Engineer: The target is phosphoenolpyruvate--glycerone phosphotransferase from Bacillales, possibly one domain of it: MINLILVSHSEKLAAGLKELLAEMAPDTPVLLAAGLADGSIGTDASRIEETMNELTDDGLILTDIGSATMNAELALELYSGDRSVQFVEAPLVEGAFLAAVLSGQSKSLDEIVTGVKSEFG

The starting antibody Fv, with heavy (HC) and light (LC) chains each numbered sequentially, is: VH: QVQLVQSGAEVKKPGSSVKVSCKASGYTFTSYWISWVRQAPGQGLEYLGIILPAYSVANYNEKFKGRVTITADKSTSTAYMELSSLRSEDTAVYYCARAFEMFSIRSGVKYVWGQGTMVTVSS VL: DVVMTQSPLSLPVTLGQPASISCRSSQSVLSGLGINKLYWFQQRPGQSPRRLIYEASNRDSGVPDRFSGSGSGTDFTLKISRVEAEDVGVYYCMQQLGLTATFGQGTKLEIK

Co-folded model of the target and the binder:
Amino acid sequence: MINLILVSHSEKLAAGLKELLAEMAPDTPVLLAAGLADGSIGTDASRIEETMNELTDDGLILTDIGSATMNAELALELYSGDRSVQFVEAPLVEGAFLAAVLSGQSKSLDEIVTGVKSEFG
Amino acid sequence: QVQLVQSGAEVKKPGSSVKVSCKASGYTFTSYWISWVRQAPGQGLEYLGIILPAYSVANYNEKFKGRVTITADKSTSTAYMELSSLRSEDTAVYYCARAFEMFSIRSGVKYVWGQGTMVTVSS
Amino acid sequence: DVVMTQSPLSLPVTLGQPASISCRSSQSVLSGLGINKLYWFQQRPGQSPRRLIYEASNRDSGVPDRFSGSGSGTDFTLKISRVEAEDVGVYYCMQQLGLTATFGQGTKLEIK
């Protein structure tokens, strides 16, 4: 199943979103790359890259706003692992919800990206 | 008040398809999952699948993989279930039901059923 | 694949006496938020099903308080404290942890 990577300035927001997603898509792996290492508000490209190294399948990154998107794009440029990883621009909650359901149905990474872009693009 | 009104009874030949409609009223159609459930004569309830109309995202019982398609038309507040390659064992009453809200968080929202649609598959 | 097993499958009860229906799941139906995704439905003869209990123990509005649900994880019970003639029908438990639902086989309640 395609893994989701939630990138948010808020660790608590991402953790809460993960709990919500698990109610609908309990089998979809959801990884968090949210907040700074000390738990404060912010995003960090190295944390996103480290999270990509924990993937159990190909991955889809969703971001909240602003520098989270920029840091996700930077992490993708730096990533040297064997997984295919994509970023999709969508509202974090709604986009992650749709992506998680589609992943739980064993949709491919390309199908999930297409579905999310079609709904929110 | 929440209401689901289904299309009328159908008689079908083996190998054909059936499409049952479910018109919703009295609530925000796009915000709630709609389940499809069937019941063969004298038998228990069997889950077919579910759809969220807001995003047209559906999930199916693997038993029916490739034979069932669930869709929604937001403009008419109507959900549809289509079952293809019909067999005599598909003879059943088919129900739609408004299930839980978009995120299945603790909620007292009522599970509301349609009146059922009898589908008879006979040679 | 979550399998729901009801017991008994046939339940003759004397009017005014209590009734108890067991439902067991093959795996826990407790969500990550600590919510039992377990539901009880009643189907009276010739009618659509009606939900009685949501999330194991909460009565829907309009459901008489003689109905109660209990249990957690894998073992659940529906109780009727005093059976009335209108309670005749088939009772189903259902789990829906996530989007895939599974019904128990049903318990047919009849008045002796």

Analyst: All the structures and outcomes here are computational predictions of the binding interface, not measurements.

Engineer: The first round is HC F103K. The phenylalanine, in CDR-H3, rests against target Phe97. What happens?

Analyst: Predicted affinity is far lower, so the starting design remains the parent, the design each mutation is made on. The variant cannot be placed reliably on the target. A charge probably fits poorly against this hydrophobic surface.

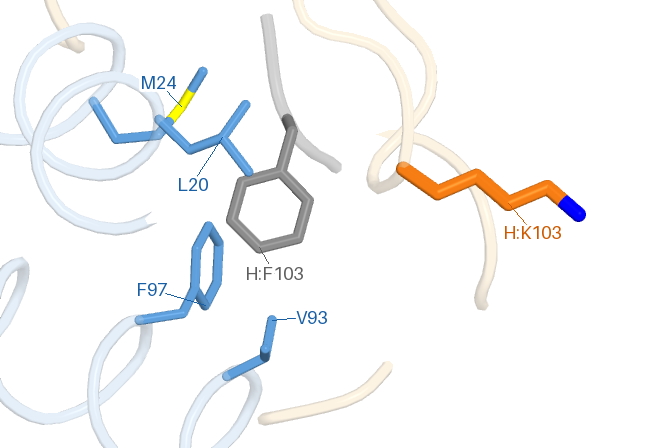
HC F103K is laid onto the parent's pose near target Leu20, Met24, Val93 and Phe97, with the old side chain gray, the new one orange and target residues blue. These views use one predicted model apiece and draw its polar contacts as dashes; the text goes by what most predictions agree on, which may be fewer bonds.

Engineer: What about HC Y55F? This CDR-H2 tyrosine lies against target Glu94, Phe97, Glu119 and Phe120.

Analyst: It is predicted to be neutral, and the parent stays. Phenylalanine touches the same residues, which suggests that the ring does the work and the hydroxyl adds little.

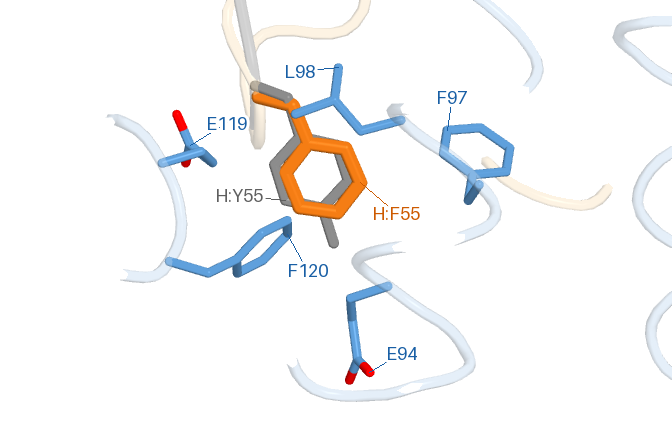
HC Y55F is shown with target Glu94, Phe97, Glu119 and Phe120.

Engineer: HC F103L puts leucine in place of the CDR-H3 ring that meets target Phe97. How does it fare?

Analyst: Predicted affinity is about the same, so it is not kept. Leucine still contacts target Phe97, and an aliphatic side chain apparently serves as well as an aromatic one.

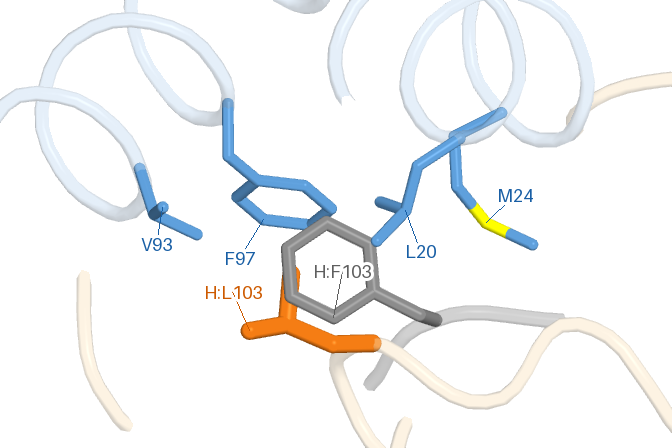
HC F103L is shown with target Leu20, Met24, Val93 and Phe97.

Engineer: And HC W33I, in CDR-H1, where tryptophan also leans on target Phe97?

Analyst: That variant underperforms in silico and is dropped. Isoleucine loses target Phe97 and only grazes Met24. HC Val57 also comes away from target Leu98 and Val101, and HC Ile105 from target Leu20. The large indole may help seat the neighboring loops.

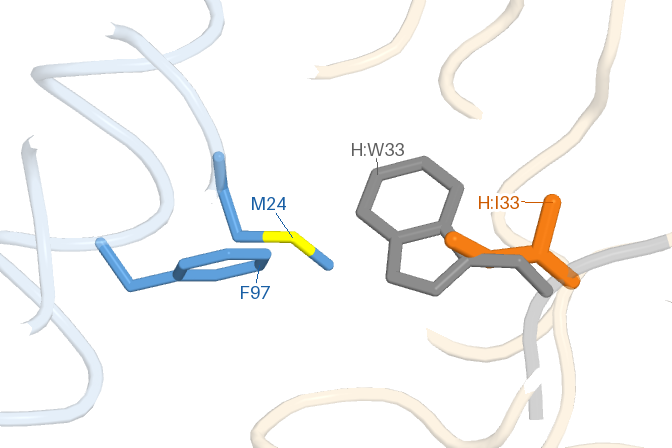
HC W33I appears beside target Met24 and Phe97.

Engineer: LC S31Y changes a CDR-L1 serine that hydrogen-bonds to target Glu23. What is the effect?

Analyst: The predicted effect is negative, so serine stays. Tyrosine hydrogen-bonds to the backbone of target Ala22 and Glu23 and lies against both, as well as Pro26. However, LC Leu33 loses its packing against target Glu23. The new contacts seem not to repay the disturbance around that glutamate.

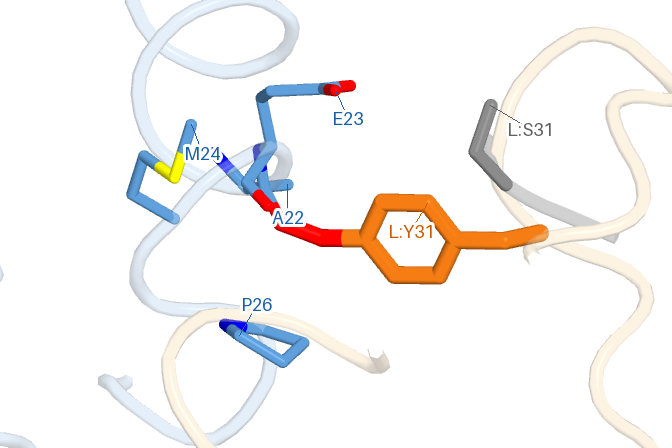
LC S31Y is shown with target Ala22, Glu23, Met24 and Pro26.

Engineer: HC Val57, in CDR-H2, nestles against target Leu98 and Val101. What does V57D do?

Analyst: The variant is expected to be a much weaker binder and is discarded. No trustworthy arrangement of the complex emerges. Aspartate would probably have to shed water beside nonpolar side chains that offer its charge nothing in return.

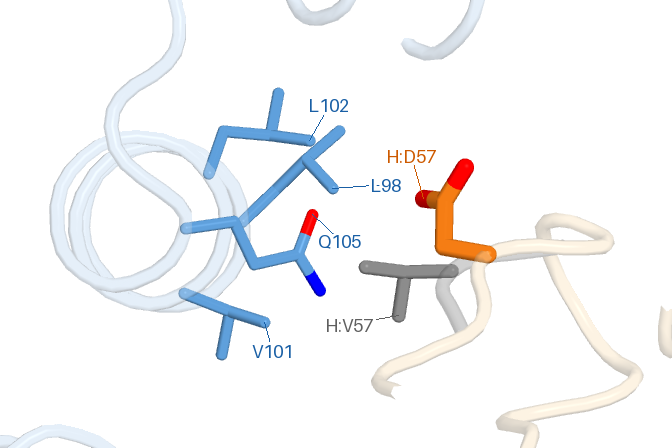
HC V57D is overlaid on the parent's pose beside target Leu98, Val101, Leu102 and Gln105.

Engineer: How about LC G98F? That CDR-L3 glycine only brushes target Glu23, Met24 and Pro26.

Analyst: It is predicted to be strongly deleterious, and the parent stands. Phenylalanine reaches target Pro26, but the adjacent LC Leu99 loses target Val101. The loop may need glycine's small size or backbone freedom, since the contacts alone hardly explain so large a drop.

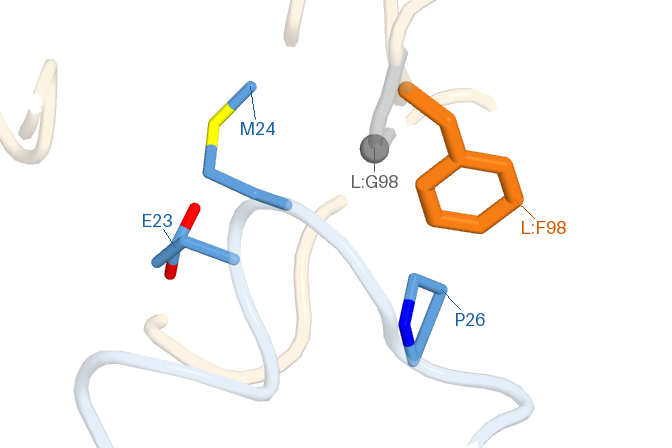
LC G98F appears with target Glu23, Met24 and Pro26.

Engineer: HC F103V gives a smaller side chain to the position where phenylalanine touches target Phe97. What follows?

Analyst: It performs about as well as the parent in silico, and phenylalanine is retained. Valine keeps the contact with target Phe97. Taken with leucine and lysine, this suggests that hydrophobic character matters more here than size.

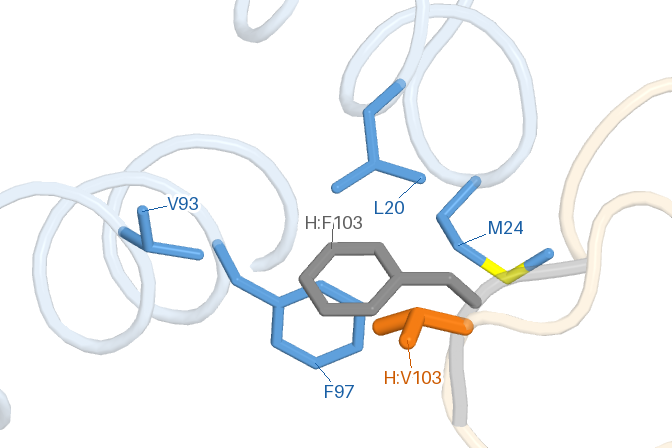
HC F103V is shown with target Leu20, Met24, Val93 and Phe97.

Engineer: In CDR-H3, HC Phe100 sits against target Met24. What does F100R bring?

Analyst: Predicted affinity is lower, so it is not carried forward. Arginine still lies against target Met24, so a lost partner is not the explanation. A flexible, charged side chain may simply suit methionine less well than an aromatic ring does.

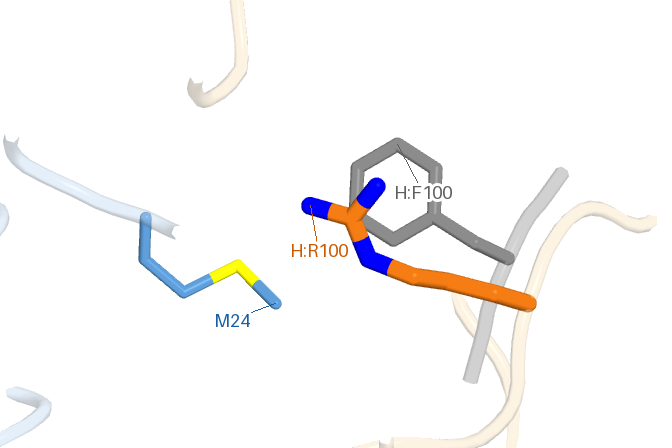
HC F100R is drawn next to target Met24.

Engineer: And LC L99K, where the CDR-L3 leucine contacts target Val101?

Analyst: The predicted effect is strongly negative, and leucine stays. There is no dependable pose to read contacts from. My inference is that a charge is costly to bury beside this nonpolar part of the target.

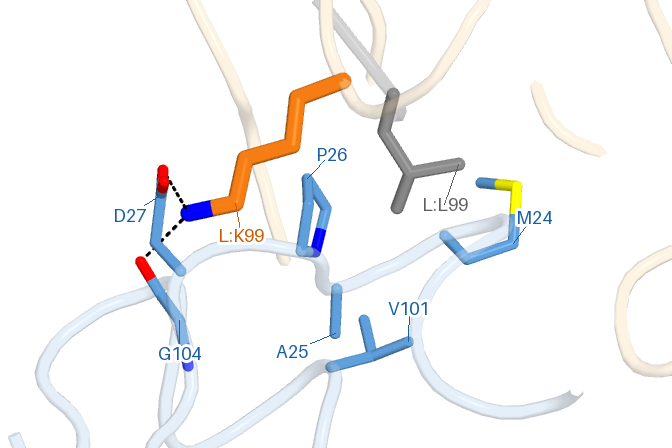
LC L99K is shown with target residues including Met24, Pro26, Asp27 and Val101.

Engineer: HC V57Y replaces the valine beside target Leu98 and Val101 with tyrosine. How does that round go?

Analyst: It underperforms badly in silico and is set aside. The variant finds no convincing position on the target. Tyrosine may be too bulky, and together with the aspartate result, that points to a compact, nonpolar residue here.

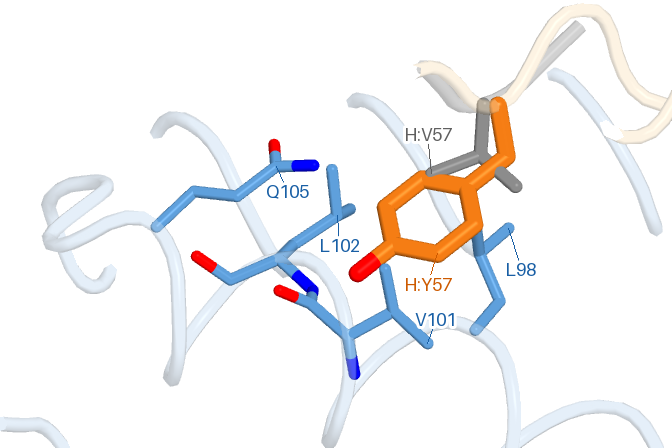
HC V57Y is overlaid on the parent's pose near target Leu98, Val101, Leu102 and Gln105.

Engineer: HC Ser104, in CDR-H3, makes only glancing contact with target Met24. What about S104G?

Analyst: Predicted affinity is higher, and this variant becomes the parent. Glycine just skims target Glu23 and Met24, while LC Leu99 loses target Val101, so the contacts do not explain the gain. Perhaps glycine lets the loop adopt a less strained shape.

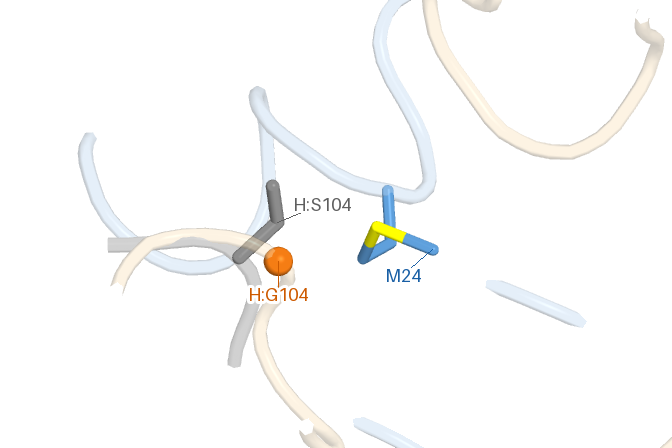
HC S104G is drawn beside target Met24.

Engineer: On that parent, LC K37R changes a CDR-L1 lysine that forms a salt bridge with target Glu23. What is the result?

Analyst: It is predicted to be beneficial and joins HC S104G in the parent. Arginine keeps the salt bridge, although a backbone hydrogen bond between LC Leu33 and target Glu23 disappears. Its longer reach and flat guanidinium group may pair better with the carboxylate.

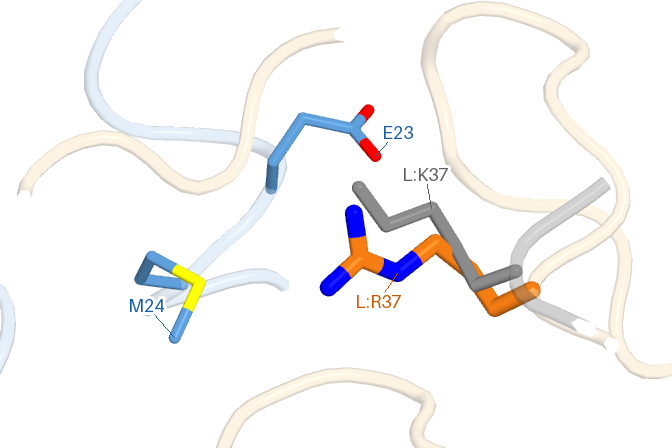
LC K37R is shown with target Glu23 and Met24.

Engineer: LC Leu97, in CDR-L3, has no consistent contact with the target. What does L97Y do?

Analyst: The variant is expected to be a stronger binder and takes over as parent. Tyrosine lies against target Pro26 and Asp27 and hydrogen-bonds to Asp27, while LC Leu99 gains contact with target Gln105. The ring and hydroxyl probably help by extending the interface onto this target loop.

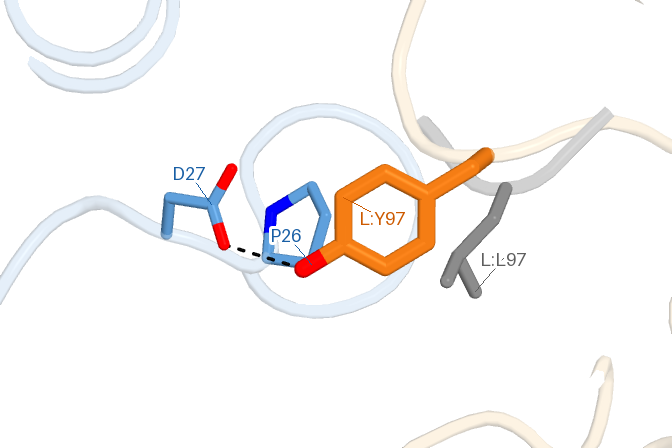
LC L97Y appears with target Pro26 and Asp27.

Engineer: Which design is best overall?

Analyst: The one carrying HC S104G, LC K37R and LC L97Y. Its predicted affinity is far higher than the starting design's, and its interface is modelled with confidence. Its sequence is: VH: QVQLVQSGAEVKKPGSSVKVSCKASGYTFTSYWISWVRQAPGQGLEYLGIILPAYSVANYNEKFKGRVTITADKSTSTAYMELSSLRSEDTAVYYCARAFEMFGIRSGVKYVWGQGTMVTVSS VL: DVVMTQSPLSLPVTLGQPASISCRSSQSVLSGLGINRLYWFQQRPGQSPRRLIYEASNRDSGVPDRFSGSGSGTDFTLKISRVEAEDVGVYYCMQQYGLTATFGQGTKLEIK

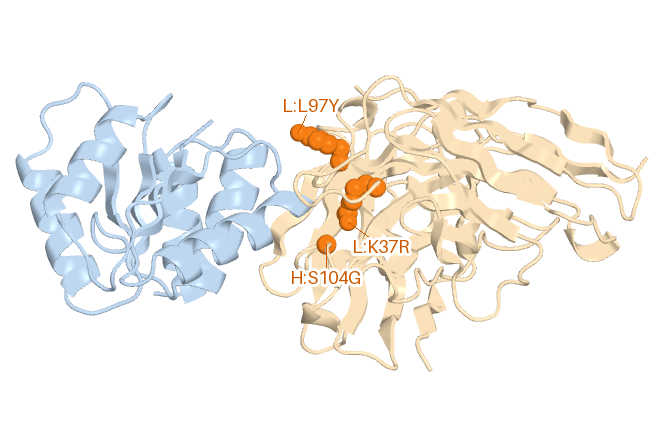
The whole final complex shows the target in pale blue and the binder in pale orange, with side chains that differ from the start as orange spheres.

Engineer: So what does this target want from a binder?

Analyst: The predictions favor a hydrophobic center with polar contacts around it. In the final design, HC Leu52, Tyr55, Met102 and Phe103 gather around target Phe97. HC Phe103 and Ile105 cover target Leu20, while HC Trp33 and LC Leu99 meet target Met24. HC 103 accepts phenylalanine, leucine or valine, and HC 55 accepts tyrosine or phenylalanine, but HC 33 prefers tryptophan to isoleucine.

Around that center, target Glu23 takes a hydrogen bond from the small LC Ser31 and a salt bridge from LC 37, preferably arginine. Tyrosine at LC 97 engages target Pro26 and Asp27, and HC Ala58 and Asn59 hydrogen-bond to target Gln105. Glycine is favored at HC 104 and LC 98.

The predictions argue against charge at HC 57, HC 100, HC 103 and LC 99, and against large rings at HC 57, LC 31 and LC 98. Those warnings come from mutations of the starting design, and HC Val57 and Phe100 are no longer among the main contacts in the final model.